# Editing a minibinder against 1-acyl-sn-glycerol-3-phosphate acyltransferase

The target is 1-acyl-sn-glycerol-3-phosphate acyltransferase from a Bacillota bacterium.

Target sequence: MMPLYAAVKGFCWVTVGLYNGFRIEGLENIPKEGPGIVVANHLSNWDPVILGTIVPRQIFFMAKKELFDNPIAAKAFKMVGAFKVRRGEADRDAIREAAEHLEQGRLVGVFVEGTRNRNIKEGFLPPQPGAAMLAVKTGAPIIPVALVNTGGTFKKMRDKVIVRVGAAITGFETRAGKHRLIYDEIGGQIMKSIATLYGVQ

Starting binder: MSVIEEIFRESSSPDEFVDRVEELLEERGVSDEIKAGALFIAGLFAMEVMEDGDADEEEIEEFLRFLELIIQ

Backbone model:
């Protein structure tokens, strides 16, 4: 864990905690060691910050290219270990870089919808294949996470930010040739888990 | 009106806001750890507000008062 990362993480923990408050459930489902693909829905630019703040291990995020177009965002995301992902295609360099982090026993963060969902009241966006591809390529477990009200971060005091971590998804079939149907099936499992976690009272 | 609020209102972009807040923090002799955290949340908040329009005036003023408090 980088020293500056730890300082920013601690600062965010205290300030978001004082301003909004946190409700965190299932944090024990994050592996204490070894690789994990942390897969979440996406509501706000605060999402990688919230995850990076509450998860006790550093998460290396797959971030969309346009987040790096803003100099402030680029500096912030580089500080927390984010790396660029080109949209709209399976980017081999991004998948390879993410797989390398997983092979080193690190956590990789993926926002399964591929973009911020500006209309969450109308439901989740379709899952993108990146998390499934990583899971099949590396064998690393998928750790589903629901983010609730992260768009409220620093907006209204005492408007809690909620994070719910689900049980790991494992046991991916690697026999026979890999197909897009396998990725679609894994994506469906991810979205079902996230939707269940999102709706918990 | 707080100093941070004045800086926010005078800034035309998130980049300008962050640069001016950094100057203020350096003048106040704030530790590197507090400076890093404060600039991080200030920058992301400014992006949310100035680029996405995601907060009303009361929400903006409340956060800026909070930011002024935590940096002195």
């Amino acid at each position: 864990m980088m020293p500056l990362y730890a300082a920013v993480k601690g600062f965010c923990w205290v300030t978001v905690g004082l301003y909004n408050g946190f409700r965190i459930e299932g944090l024990e489902n994050i592996p204490k060691e070894g690789p994990g693909i942390v897969v979440a829905n996406h509501l706000s630019n605060w999402d990688p910050v919230i995850l990076g703040t509450i998860v006790p291990r550093q998460i290396f995020f797959m971030a969309k290219k346009e987040l790096f177009d803003n100099p402030i965002a680029a500096k912030a995301f580089k500080m927390v270990g984010a790396f660029k992902v080109r949209r709209g295609e399976a980017d081999r360099d991004a998948i390879r870089e993410a797989a390398e982090h997983l092979e080193q026993g690190r956590l990789v963060g993926v926002f399964v919808e591929g973009t911020r969902n500006r209309n969450i009241k109308e439901g989740f966006l379709p899952p993108q294949p990146g998390a499934a591809m990583l899971a099949v390529k590396t064998g690393a477990p998928i750790i589903p996470v629901a983010l609730v009200n992260t768009g409220g971060t620093f907006k209204k005091m005492r408007d809690k930010v909620i994070v719910r971590v689900g049980a790991a998804i494992t046991g991916f079939e690697t026999r026979a040739g890999k197909h897009r149907l396998i990725y679609d099936e894994i994506g469906g499992q991810i979205m079902k888990s996230i939707a269940t976690l999102y709706g918990v009272q | 009106m707080s100093v941070i609020e004045e800086i926010f209102r005078e800034s035309s972009s998130p980049d300008e806001f962050v640069d001016r807040v950094e100057e203020l923090l350096e003048e106040r002799g704030v530790s590197d750890e507090i400076k890093a955290g404060a600039l991080f949340i200030a920058g992301l908040f400014a992006m949310e507000v100035m680029e996405d329009g995601d907060a009303d005036e009361e929400e903006i003023e409340e956060f800026l008062r909070f930011l002024e408090l935590i940096i002195q």

Every structure and binding outcome here is computed rather than measured.

## E48M + F63Y

In binder helix 3, E48 touches target W46, hydrogen-bonds to N45 and forms salt bridges with R116 and K155. Binder F63, in helix 4, contacts target Y19 and F154. Does this variant bind more tightly or more loosely than the starting design?

Prediction: Far more loosely, so the starting design remains the running best. M48 touches target N45 and W46 without polar bonds, Y63 loses Y19, and binder D52 loses its bridge to target R116. Removing an acid beside basic residues may be costly, though either edit could be responsible.

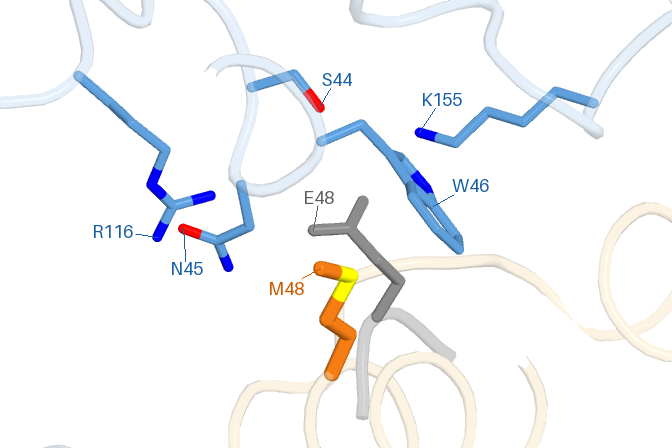
E48M near target N45, W46, R116 and K155, with the old side chain gray, the new one orange and target residues blue. The close-ups each come from a single predicted structure, whose polar contacts are dashed; the description keeps to bonds found in a majority of the models.

## I41V + D52E

In helix 3, I41 rests against target F11, W46 and F154, while D52 pairs with R116. Would you keep this variant or drop it?

Prediction: Keep it; binding improves, making it the running best. V41 retains target F11 and F154, while E52 bridges both R116 and R118 and hydrogen-bonds to N45. Longer acidic reach or easier packing around the smaller valine could contribute.

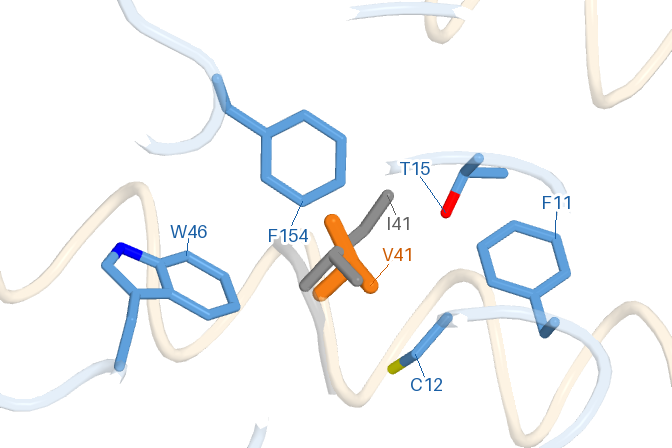
I41V beside target F11, W46 and F154.

## P14T + G37F

P14, in helix 2, has no lasting target contact; G37, in helix 3, grazes target V8 and F11. True or false: this variant binds less tightly than the running best.

Prediction: True, by a wide margin, and it is dropped. No reliable bound arrangement emerges. A ring replacing glycine may crowd the target's helix, although P14T could also matter.

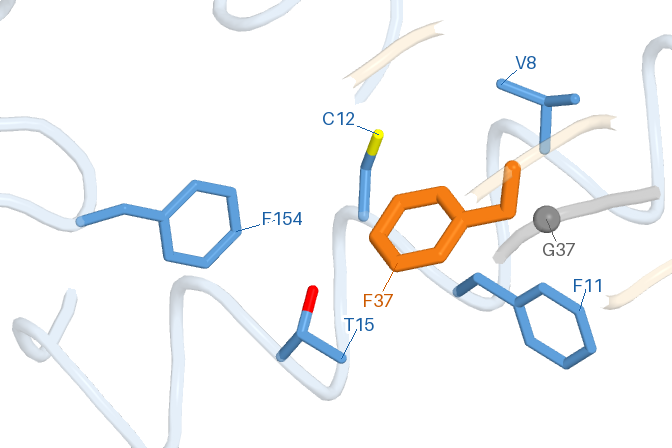
G37F beside target V8, F11 and C12.

## E48Q + A55Q + F63G

E48 now touches target W46 and pairs with K155, which the binder's loop residue A55 also touches. F63 contacts target Y19 and F154. Is binding tighter or looser than with the running best?

Prediction: Far looser, so the edits are discarded. Q48 hydrogen-bonds to target W46 and the T153 backbone, and Q55 still touches K155, but G63 only brushes Y19. Losing an aromatic ring and a charge probably outweighs the new bonds.

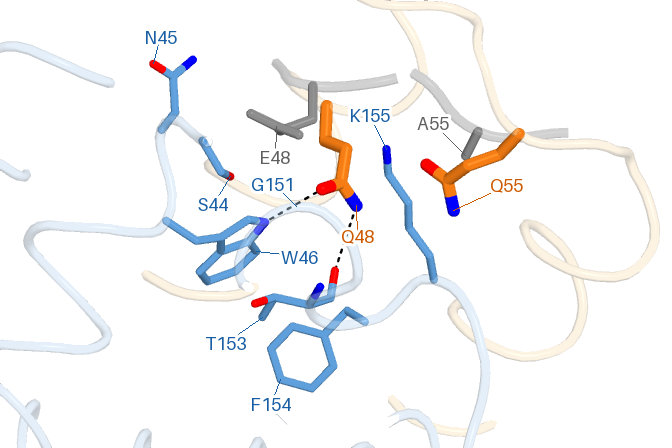
E48Q and A55Q near target W46, T153 and K155.

## L44F + A55Y + E62D

L44, in helix 3, lies against target W46 and A76. A55 touches target K155, and E62, in helix 4, touches M157. Keep this variant or drop it?

Prediction: Keep it; binding strengthens, and all three edits join the running best. F44 contacts target N45, W46, V49 and F77. Y55 lies against target F154 and K155 and hydrogen-bonds to W46 and the T153 backbone, while D62 just grazes Y19. Fuller packing may explain the gain, but no edit is isolated.

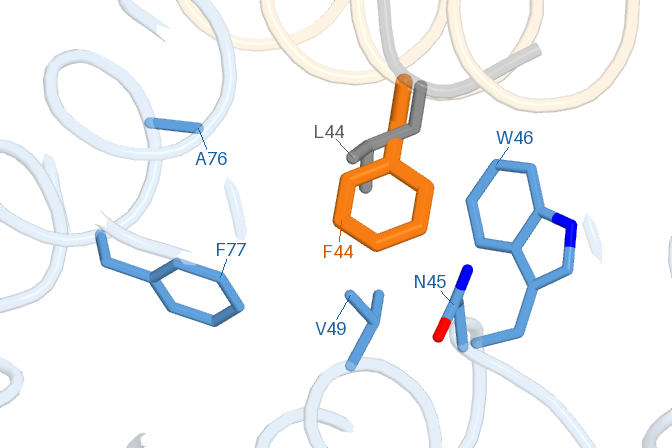
L44F among target N45, W46, V49 and F77.

## F44M + M47Q + Y55F

F44 and Y55 hold the contacts just described, and M47, in helix 3, touches target I72 and A73. True or false: this variant binds less tightly than the running best.

Prediction: False; binding is roughly equal, and the running best stands. M44 keeps target N45 and W46, Q47 has no persistent contact, and F55 packs without hydrogen bonds. New salt bridges from binder D54 and E59 to target K155 and K156 may compensate.

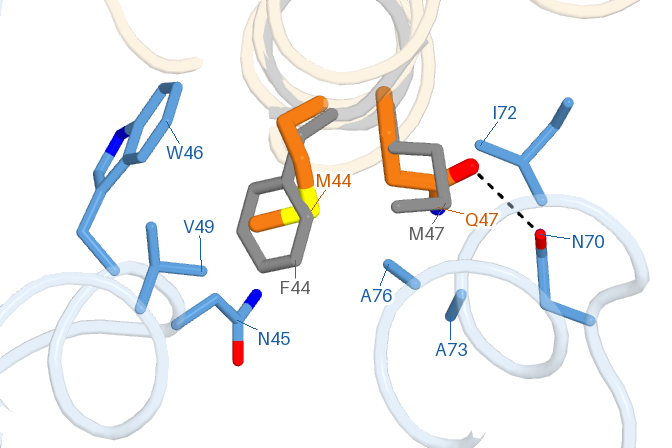
F44M and M47Q near target W46, I72 and A73.

## G37A + Y55A + E59Y

G37 lies close to target V8 and F11, Y55 spans W46 and T153 through K155, and E59, in helix 4, touches K155. Is binding tighter or looser than with the running best?

Prediction: Much looser, so the variant is set aside. The model finds no convincing complex. Even a methyl group may crowd position 37, but losing the ring at 55 or the acid at 59 could also be responsible.

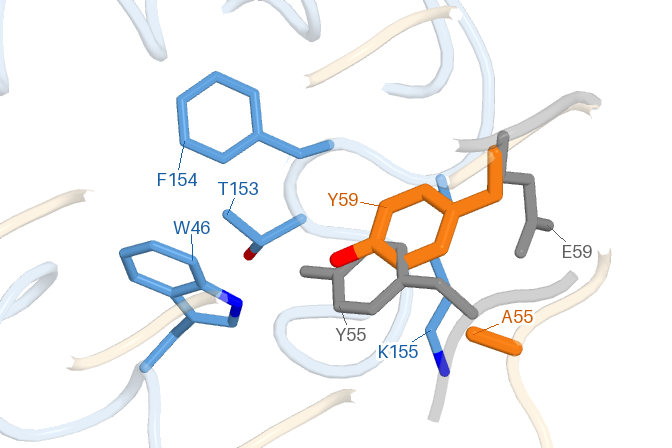
E59Y and Y55A near target W46, F154 and K155.

## F44M + M47Q

F44 contacts target N45, W46, V49 and F77, and M47 contacts I72 and A73. This time Y55 stays. Would you keep the variant or drop it?

Prediction: Either way; binding hardly shifts, and the running best is retained. M44 touches target W46 and A76, while Q47 skims N70. The result is similar with or without Y55F, suggesting that the tyrosine's hydroxyl is dispensable in this setting.

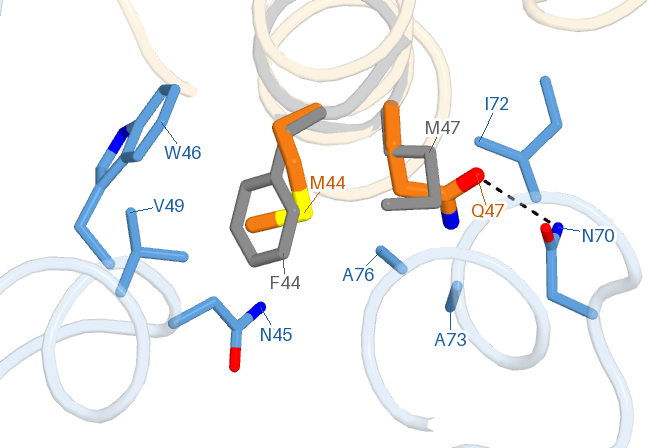
F44M and M47Q near target W46, N70 and A76.

## G37K + E48L

G37 sits beside target V8 and F11, and E48 now hydrogen-bonds to N45. True or false: this variant binds less tightly than the running best.

Prediction: True, far less tightly, and it is dropped. No dependable binding position appears. Lysine would bring bulk and charge to a nonpolar patch, and leucine cannot make the acid's hydrogen bond; either may hurt.

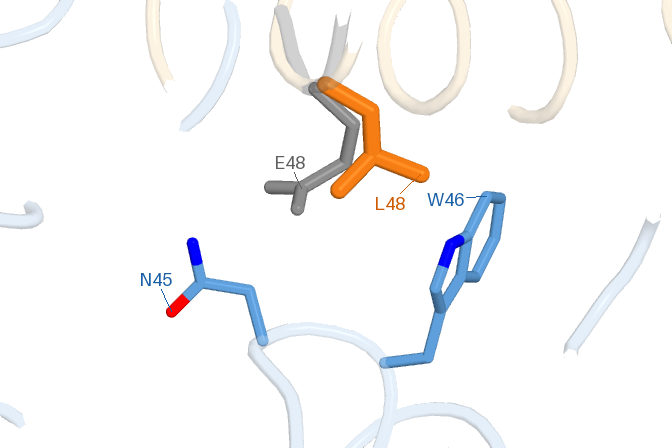
E48L near target N45 and W46, with the variant laid onto the earlier design's pose.

## P14V + F44M

P14 now brushes target I72, while F44 contacts N45, W46, V49 and F77. Is binding tighter or looser than with the running best?

Prediction: Neither; it is about the same, so nothing carries forward. V14 makes no regular contact, M44 keeps only target W46, and binder D15 gains a hydrogen bond to target N70. Flexible, nonpolar methionine again appears adequate at 44.

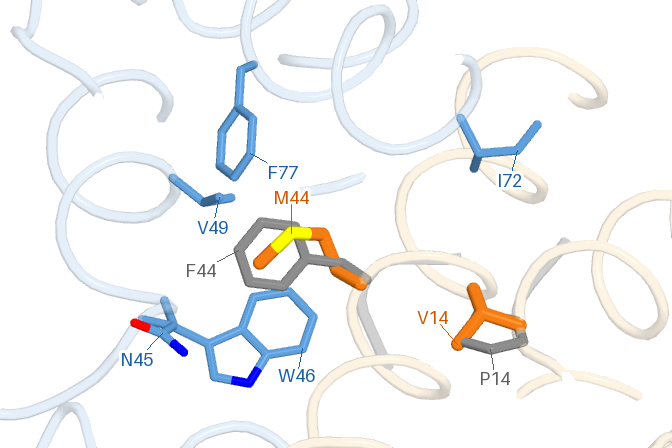
F44M and P14V near target W46, I72 and F77.

## V18Y + A38K + D62L

V18, in helix 2, touches target I72; A38, in helix 3, touches F11; and D62 grazes Y19. Keep this variant or drop it?

Prediction: Drop it; binding suffers badly. Y18 retains target I72 and L62 packs against Y19, but K38 loses F11, and binder F66 loses target L18. A long, charged side chain may suit the F11 patch poorly, though its effect is not isolated.

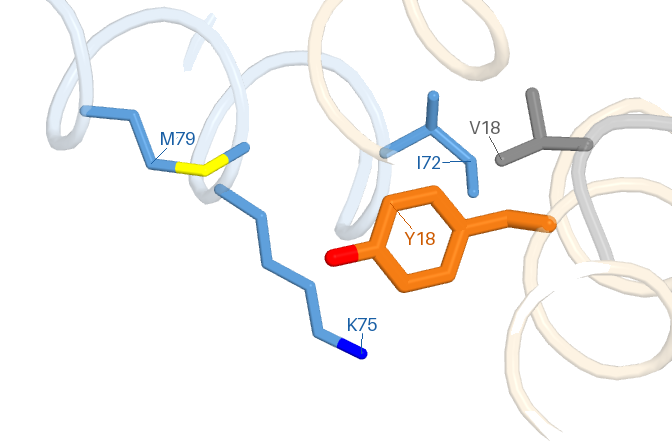
V18Y near target I72, K75 and M79.

## E51D + F63N

E51, in helix 3, hydrogen-bonds to target N70, and F63 rests on F154. True or false: this variant binds less tightly than the running best.

Prediction: True; it binds less tightly and is dropped. D51 preserves the bond to target N70, while N63 touches Y19 and F154 and hydrogen-bonds to the F154 backbone. Binder F44 loses target F77. The new bond may not make up for the lost aromatic packing at 63.

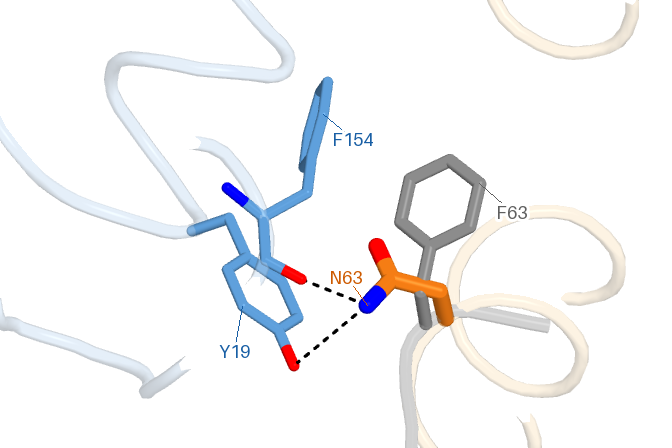
F63N beside target Y19 and F154.

## G37V + E51Q

G37 faces target V8 and F11, and E51 bonds to N70. Is binding tighter or looser than with the running best?

Prediction: Far looser, with no credible docked structure, so the edits are discarded. Phenylalanine, alanine, lysine and valine at 37 all share this outcome. Each came with other edits, but the pattern suggests there is room only for glycine.

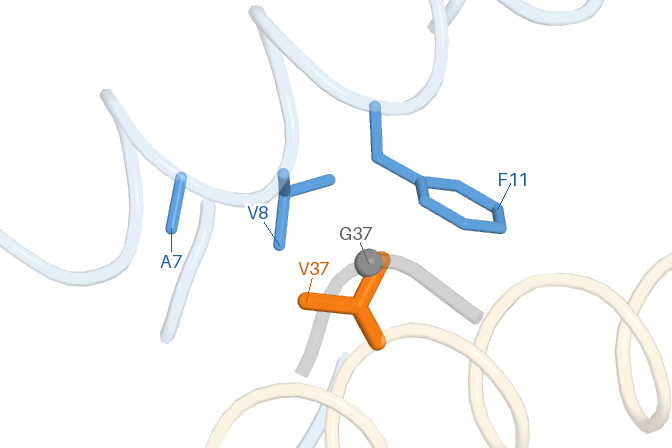
G37V beside target A7, V8 and F11.

## F40A + F63Y + L67I

F40, in helix 3, nestles among target V8, C12, V49, A76 and V80. In helix 4, F63 touches target F154 and L67 skims F11. Keep this variant or drop it?

Prediction: Drop it; binding weakens. A40 reaches only target V8, Y63 keeps F154, and I67 makes no sustained contact. Emptying the nonpolar pocket is a likely cause, although F63Y also appeared in an earlier variant that fared poorly.

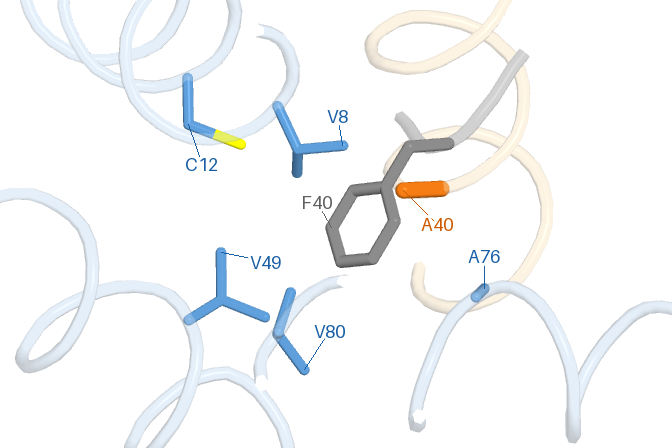
F40A among target V8, C12, V49, A76 and V80.

## E33H + I34T + E52D

In helix 3, E33 touches target A7, I34 grazes F11, and E52 bridges R116 and R118. True or false: this variant binds less tightly than the running best.

Prediction: False; binding is comparable, and the running best stands. H33 and T34 preserve the light contacts, and D52 reaches both target arginines. Charge appears to matter more than length here, weakening the idea that longer reach explained the earlier gain.

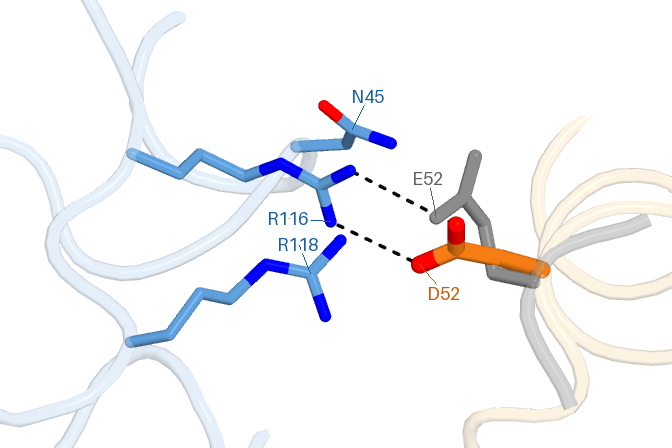
E52D near target N45, R116 and R118.

## The overall best design

The best design carries I41V + D52E + L44F + A55Y + E62D. It is predicted to bind more tightly than the starting design, with a confidently modelled interface.

Final binder: MSVIEEIFRESSSPDEFVDRVEELLEERGVSDEIKAGALFVAGFFAMEVMEEGDYDEEEIEDFLRFLELIIQ

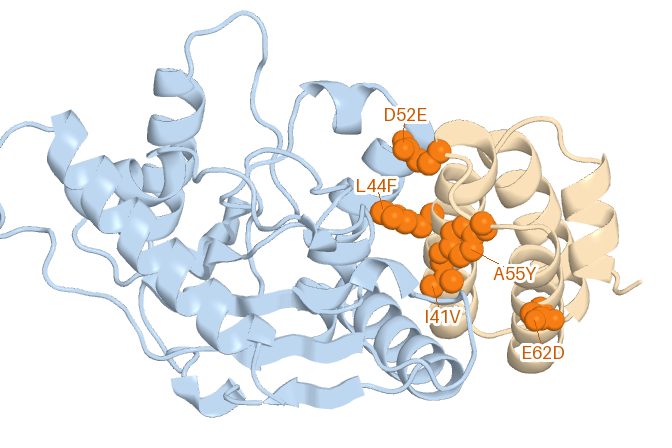
The final complex, with the target pale blue, the binder pale orange and side chains that differ from the start as orange spheres.

## What this target wants

The predictions favor a nonpolar core on binder helix 3: glycine at 37 and alanine at 38 beside target F11, phenylalanine in the pocket at 40, valine at 41, and phenylalanine or methionine at 44 against target W46. They also favor tyrosine or phenylalanine at 55 and phenylalanine at 63, both against target F154.

Around this core, they favor glutamate at 48 near target N45 and either acid at 52 facing R116 and R118. Binder positions 33, 34 and 47 appear more tolerant.

The changes to avoid are any side chain at 37, lysine at 38, shrinking 40, neutralizing 48 and replacing F63. Because edits came in groups, these preferences remain inferences about predicted binding.